A binder for this site has to cover an oily patch of phenylalanines, prolines and methionines while also accommodating acidic side chains and exposed backbone. The target is a TonB C-terminal domain-containing protein from Novosphingobium, and the binder is a nanobody. Nothing here was measured: the structures and outcomes all come from computation.

Target sequence: MVCRPAGLGLTGTVRLAFRLDETGAPTHAQVVGPSGMAMLDRAALQALRRAAPFPAPPEDMRPGIEDFEVEIRFG

Starting nanobody: QVQLVESGGALVQPGGSLRLSCAASGFTLSIRWVRWYRQAPGKEREWVAGMLGSISLTSYEDSVKGRFTISRDDARNTVYLQMNSLKPEDTAVYYCNVRSRGDYWGQGTQVTVSS

Modelled complex:
């Protein structure tokens, strides 16, 4: 997932882990690969919320239980 | 009309690698959940890996994490499953699935891991 540079032109990469419920909403979102800058890490979590909801995962992917990962790149 | 075609299944030795392909026609994979399933003889079909293509959101069943990688090639409208460190337990027919208004399945490709 590619995003525009954060404020002040900051760039970096954040890896997030989260679950998706039956409606495609992210839950239990955590930074698992921090950028080294707390502002970029918070921006990545906000970008995830703004991109939601996602298409709901099918039931055999166990919504609410399975962990999903995405890499957010700024810049 | 929607069509999925799997390929790449083969006989390999334990520890070997294979790359499976799922080529789609009639829709764009990049906006869908694309999933790999497998069915071993005498067992129910089980989910292996999934990708939401638009943001490369991925998830893997626990027994394949670190060994299998799902990826895509948008120019070919194709999703891949790279299978490394294969074990006899991975022997199965592998199916590609796409959820749209319903579930679409390919015909399956046989993977056999044996000495």
């Amino acid at each position: 997932m590619v995003c525009r540079p954060a404020g002040l032109g900051l760039t970096g990469t954040v890896r997030l882990a989260f679950r998706l419920d039956e409606t495609g909403a992210p839950t239990h979102a955590q930074v698992v690969g921090p950028s080294g800058m707390a502002m970029l890490d918070r921006a990545a979590l906000q970008a995830l919320r703004r991109a939601a909801p996602f298409p709901a995962p099918p039931e055999d992917m166990r919504p609410g239980i399975e962990d999903f990962e995405v890499e957010i790149r700024f810049g | 009309q929607v069509q999925l075609v799997e390929s790449g299944g083969a006989l390999v030795q334990p520890g070997g690698s294979l790359r499976l392909s799922c080529a789609a026609s009639g829709f764009t994979l990049s906006i869908r959940w694309v999933r790999w399933y497998r069915q071993a003889p005498g067992k129910e079909r089980e989910w292996v890996a999934g990708m939401l293509g638009s943001i490369s959101l991925t998830s893997y069943e626990d027994s394949v994490k670190g060994r299998f990688t799902i990826s895509r090639d948008d120019a070919r409208n194709t999703v891949y499953l790279q299978m490394n460190s294969l074990k006899p337990e991975d022997t199965a027919v592998y199916y590609c699935n796409v959820r749209s208004r319903g579930d679409y399945w390919g015909q399956g490709t046989q993977v056999t891991v044996s000495s």

Numbering runs sequentially along each chain, without an antibody numbering scheme. Every substitution is made in the nanobody and judged against the parent sequence, the best design up to that point.

## Design 1: I55V and S56G

In the CDR2 loop, I55 rests against target M1 and F54, while S56 grazes target E69. Consider I55V with S56G. Does the pair raise, lower or preserve binding?

Result: Predicted binding rises, and both substitutions enter the parent sequence.

V55 keeps F54 and forms a backbone hydrogen bond with M1. Nearby, binder L57 gains target F54 and V70 but loses F68. The smaller residues may let the loop settle differently, though neither can be credited alone.

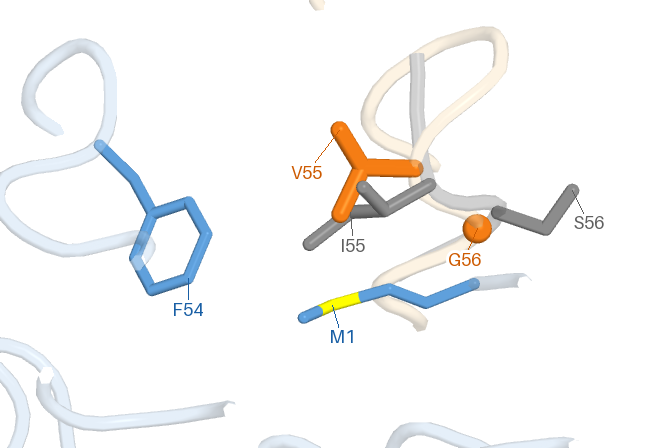
I55V and S56G near target M1 and F54, with old side chains gray, new ones orange and target residues blue. Throughout, dashed lines are the polar contacts of just the one model drawn; the text counts only contacts that most of the models share.

## Design 2: L52S

L52, also in CDR2, lies against target F54 and P55. By our best estimate, does L52S strengthen, weaken or preserve binding?

Result: It weakens binding greatly, by this estimate.

No reliable bound arrangement emerges. Serine is small and polar, and probably leaves these two nonpolar rings poorly covered.

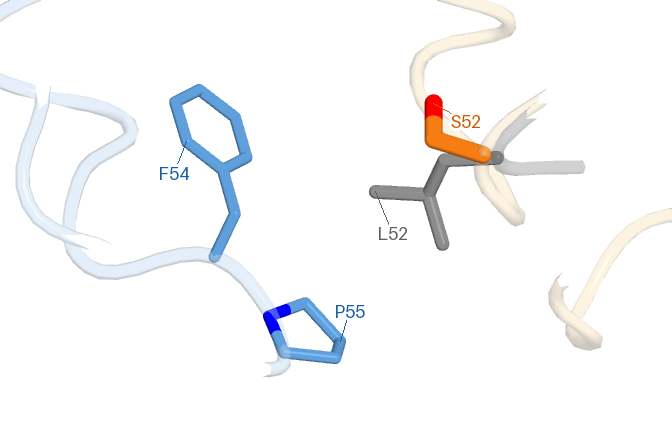
L52S laid onto the earlier design's pose, beside target F54 and P55.

## Design 3: W33F

W33 in CDR1 touches target L20, P57, P58, M61 and F68, and hydrogen bonds to the backbone of P55 and A56. Could W33F weaken the interaction?

Result: Yes, the prediction is much weaker.

The variant cannot be placed with confidence. Phenylalanine is still aromatic, but it is smaller and lacks the indole NH, so it likely sacrifices both fit and hydrogen bonding.

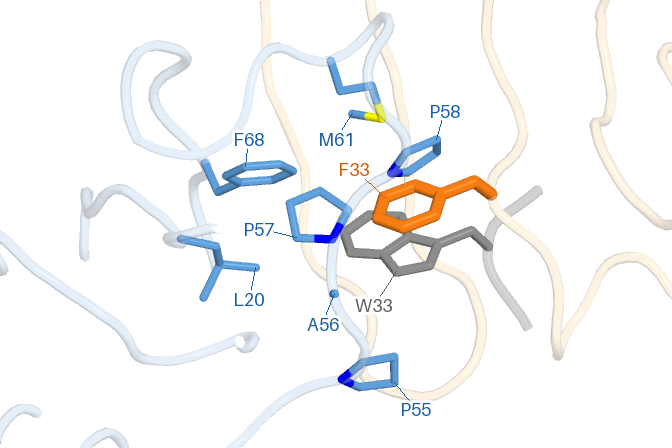
W33F amid target L20, P55, A56, P57, P58, M61 and F68.

## Design 4: L57I

Binder L57, in CDR2, meets target F18, F54 and V70. Should L57I be avoided?

Result: No, it gives a large predicted boost and joins the parent sequence.

I57 keeps those partners and adds target F68. Isoleucine is the same size as leucine but branches nearer the backbone, a shape that appears to suit this hydrophobic patch better.

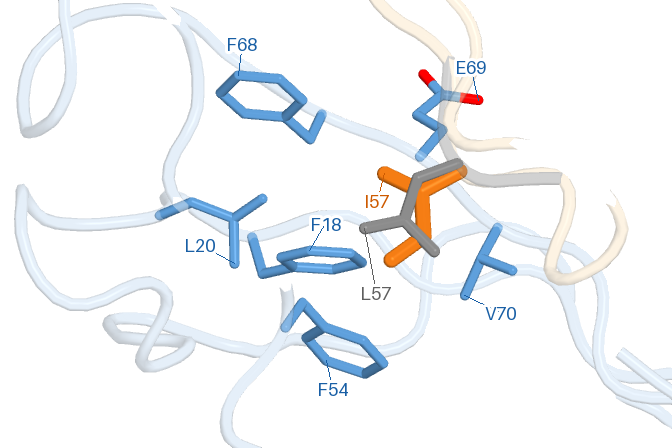
L57I among target F18, L20, F54, F68, E69 and V70.

## Design 5: I31N

I31 in CDR1 has no consistent contact with the target. Consider I31N: does binding rise, fall or hold?

Result: It holds about level in the prediction, and the parent sequence keeps I31.

N31 now touches target P55, as does binder W33, and binder R99 settles against target P58. These additions bring no clear benefit, perhaps because position 31 is peripheral.

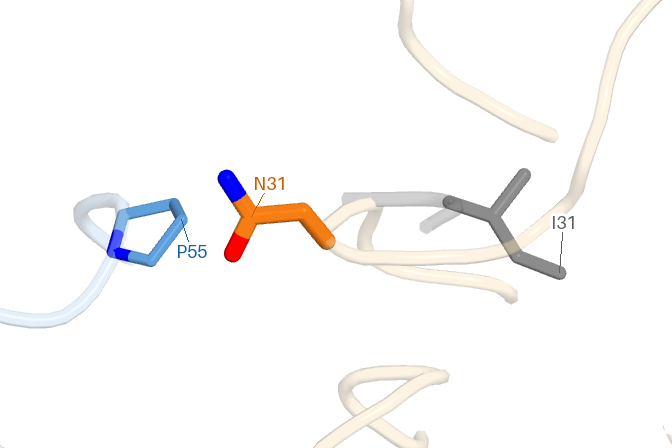
I31N next to target P55.

## Design 6: R35N

R35 in CDR1 lies along target P58 and M61 and forms a salt bridge with target D60. What is our best estimate for R35N?

Result: Binding is estimated to be far weaker.

The short, neutral asparagine only skims P58 and M61. Binder R99 picks up a salt bridge to D60, but W33 loses target L20, and framework residue W47 trades target E66 for I65. Arginine's combination of reach and charge seems hard to replace.

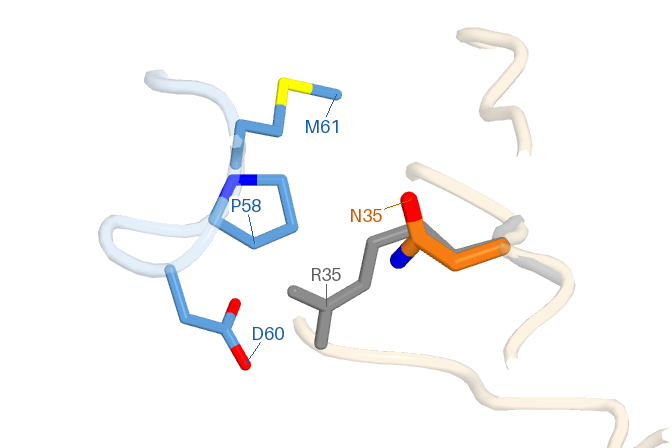
R35N with target P58, D60 and M61.

## Design 7: G50S and G56H

In CDR2, G50 makes only glancing contact with target M61, and G56 with target E69 and V70. Could G50S plus G56H weaken the interaction?

Result: Yes, the pair is expected to weaken it.

Neither new side chain makes substantial contact. Binder S59 gains a hydrogen bond to target E66, but in the framework Y37 loses its hydrogen bond to target D60 and W47 loses target M61. Added bulk may shift the binder, though which substitution is responsible is unclear.

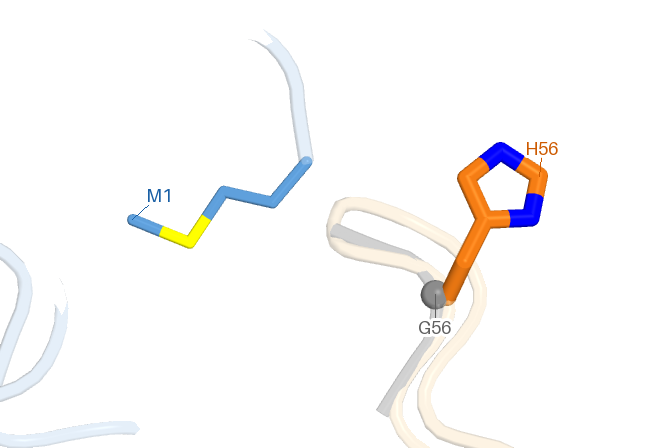
G56H, shown with target M1.

## Design 8: R35S and I57V

R35 pairs with target D60 and touches P58 and M61, while I57 covers target F18, F54, F68 and V70. Should R35S with I57V be avoided?

Result: Yes, predicted binding drops sharply.

S35 hardly reaches P58, and V57 loses F54. Binder R99 again bridges to D60 without rescuing the design. Both shortened side chains could contribute, although design 6 suggests that losing R35 is costly by itself.

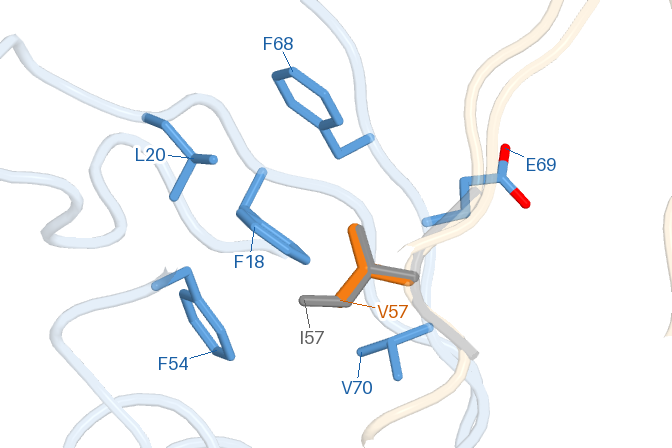
I57V among target F18, L20, F54, F68, E69 and V70.

## Design 9: W33I

W33 spans target L20, A56, P57, P58, M61 and F68, with hydrogen bonds to the backbone at P55 and A56. Consider W33I. Does it raise, lower or preserve binding?

Result: It lowers computed binding by a wide margin.

The complex has no dependable geometry. Isoleucine offers neither a broad ring nor a side-chain hydrogen bond donor, so hydrophobicity alone appears insufficient here.

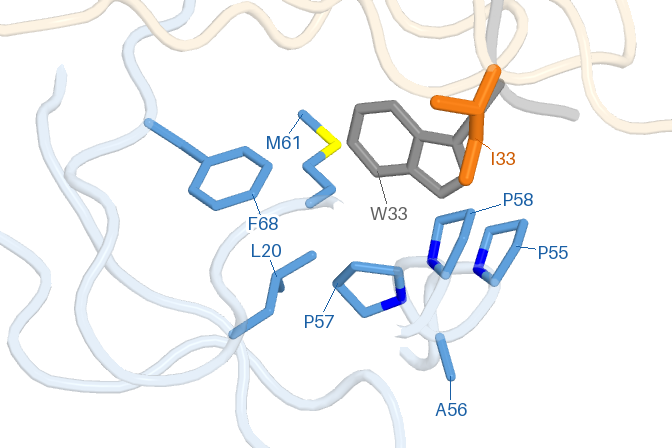
W33I amid target L20, P55, A56, P57, P58, M61 and F68.

## Design 10: R35H

R35 reaches past target P58 and M61 to the carboxylate of D60. Would we estimate that R35H strengthens, weakens or preserves binding?

Result: It weakens it severely, by this estimate.

H35 keeps P58 and M61 but forms no salt bridge, and binder W33 loses target L20 and P58. A new salt bridge between binder K65 and target D67 does not compensate. Histidine, shorter and mostly uncharged at neutral pH, probably does only part of arginine's job.

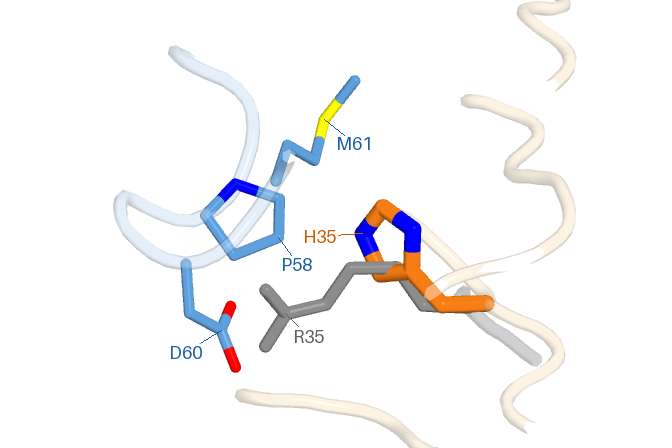
R35H with target P58, D60 and M61.

## Design 11: R32K

R32 in CDR1 has no lasting contact with the target. Could R32K weaken the interaction?

Result: Unlikely; it is predicted to strengthen it, and K32 is carried into the parent sequence.

K32 rests against target P55. The charge is unchanged, so the gain may come from lysine's slimmer chain lying more easily along the proline ring.

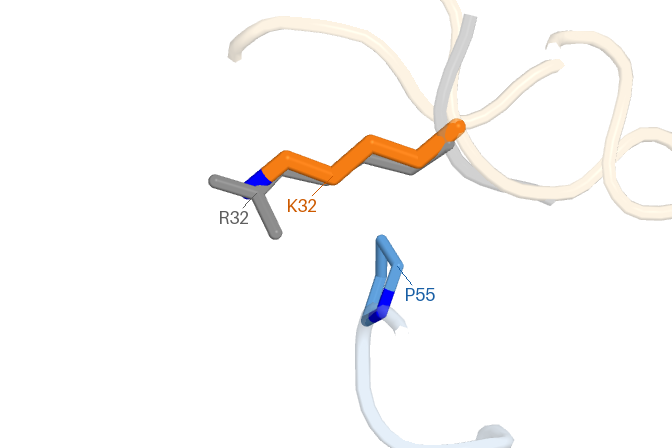
R32K next to target P55.

## Design 12: W33F and G56H

W33 sits among the target's prolines and bonds to its backbone, while G56 brushes target E69 and V70. Should W33F with G56H be avoided?

Result: Yes, modelled binding falls steeply.

No convincing complex forms. W33F did the same alone in design 3, so it could account for the loss, and we learn little about G56H.

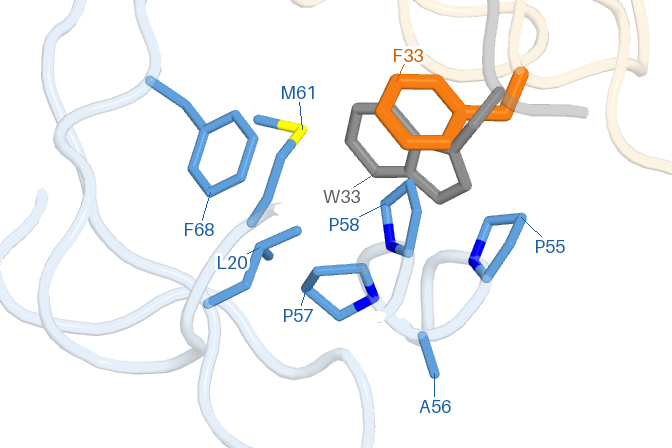
W33F surrounded by target L20, P55, A56, P57, P58, M61 and F68.

## Design 13: R35W

R35 contacts target P58 and M61 and neutralizes D60. Consider R35W: does binding rise, fall or hold?

Result: It falls in the prediction, though less than with the other replacements for R35.

W35 spreads over target P57, P58, M61 and I65, and binder R99 takes over the D60 salt bridge. However, W33 loses target L20 and A56, including the hydrogen bond to A56. The extra nonpolar surface may partly offset the missing arginine.

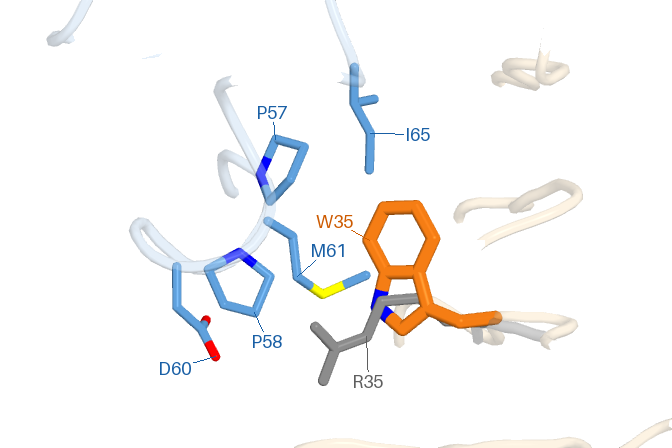
W35 replacing R35 (R35W), with target P57, P58, D60, M61 and I65.

## Design 14: I57L

I57 nestles against target F18, F54, F68 and V70. What is our best estimate for I57L, now that K32 is in place?

Result: Binding is estimated to be much weaker.

L57 keeps the other partners but loses F68. This mirrors design 4 and supports the idea that the position of the branch matters.

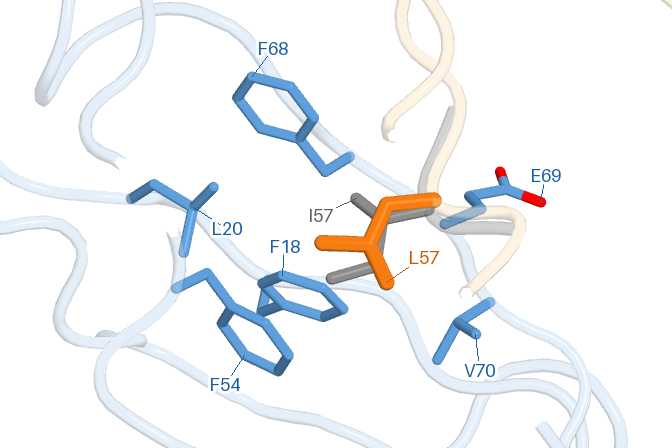
I57L among target F18, L20, F54, F68, E69 and V70.

## Design 15: L52R

L52 covers the rings of target F54 and P55. Could L52R weaken the interaction?

Result: Yes, it is expected to weaken it greatly.

The binder finds no well-defined position. Arginine has a long hydrocarbon stem, but it likely brings excess length and an unpaired charge to a nonpolar spot.

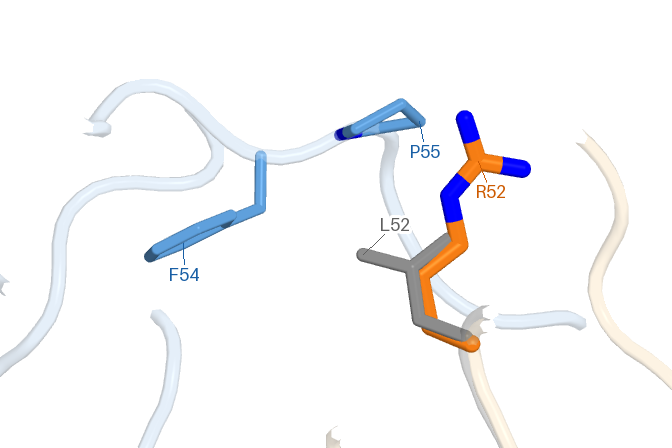
L52R beside target F54 and P55.

## Design 16: R99Y

R99 in CDR3 only just reaches target P58. Should R99Y be avoided?

Result: Yes, predicted binding drops.

Y99 makes fuller contact with P58, so the contacts do not explain the loss. One possibility is that a positive charge is useful near this acidic target loop.

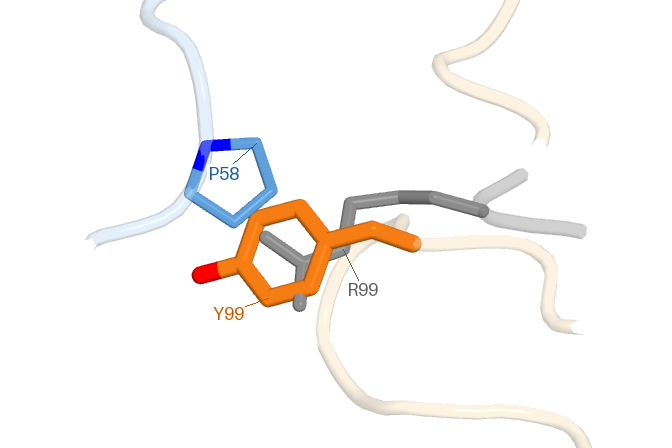
R99Y next to target P58.

## Design 17: L52Y and I57L

L52 touches target F54 and P55, and I57 touches target F18, F54, F68 and V70. Consider L52Y with I57L. Does the pair raise, lower or preserve binding?

Result: It lowers computed binding dramatically.

The bound arrangement becomes uncertain. I57L was already costly alone but still gave a defined complex, so tyrosine's bulk may be an added problem.

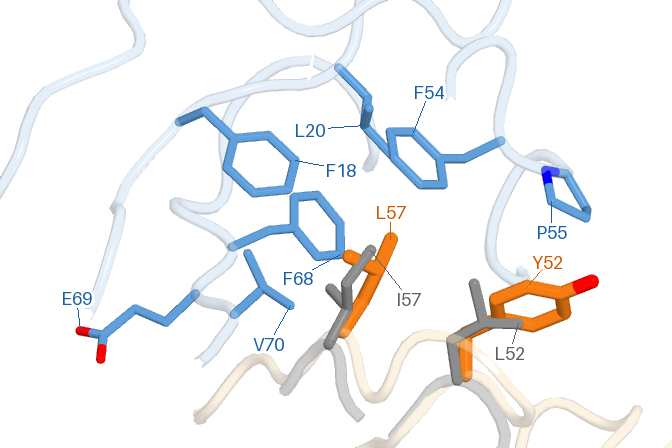
I57L and L52Y with target F18, L20, F54, P55, F68, E69 and V70.

## Design 18: L52F and R99L

L52 leans on target F54 and P55, while R99 grazes target P58. By our best estimate, does L52F with R99L strengthen, weaken or preserve binding?

Result: It weakens binding greatly, by this estimate.

Again there is no trustworthy placement. The two effects cannot be separated, but every design that replaces L52 shares this outcome, which suggests that the site needs leucine's size and shape as well as its hydrophobicity.

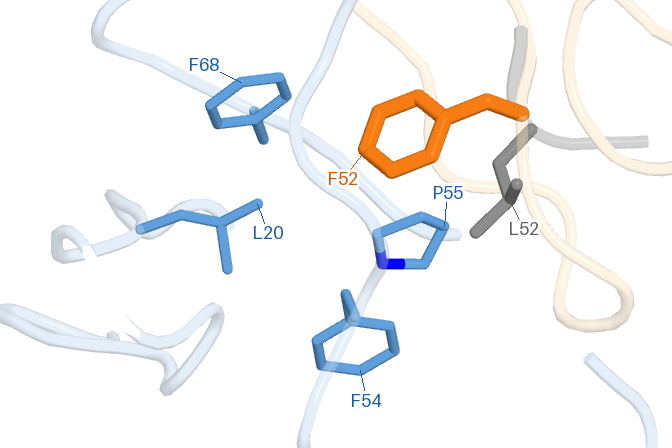
L52F with target L20, F54, P55 and F68.

## What this target wants

The best design overall is design 11, which carries R32K, I55V, S56G and L57I. It has a confidently modelled interface and is predicted to bind far better than the starting nanobody.

Final sequence: QVQLVESGGALVQPGGSLRLSCAASGFTLSIKWVRWYRQAPGKEREWVAGMLGSVGITSYEDSVKGRFTISRDDARNTVYLQMNSLKPEDTAVYYCNVRSRGDYWGQGTQVTVSS

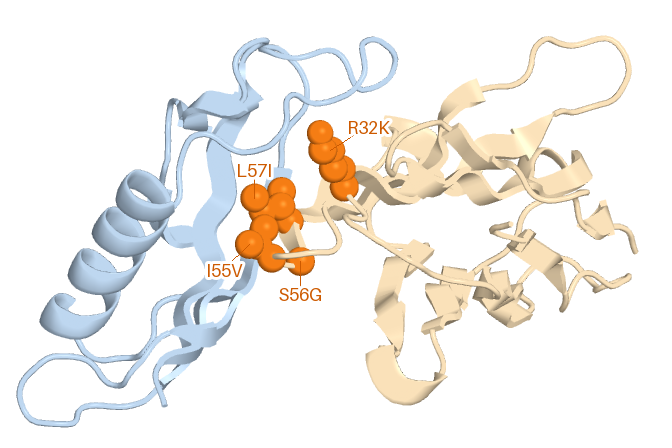
The final complex, with the target pale blue, the binder pale orange and side chains that differ from the start as orange spheres.

The predictions favor an interface carried by binder positions 33, 35, 52 and 57. Position 33 needs tryptophan, whose broad ring fits the target's proline-rich loop and hydrogen bonds to its backbone. Position 35 needs arginine's length and charge to lie along target P58 and M61 and pair with D60. Position 52 needs leucine against target F54 and P55, and position 57 does best with isoleucine, which reaches target F18, F54, F68 and V70 together.

Around this core, the predictions favor lysine at 32, arginine at 99 and the pairing of V55 with G56, while position 31 tolerates asparagine. Binder Y37, W47, T58 and S59 supply further contacts but were never varied. The changes to avoid are shrinking W33, removing the charge at 35, making position 52 polar or bulky, and enlarging both glycines at 50 and 56. Extra contact alone is a poor guide here: the predicted gains all come from modest adjustments of size and shape.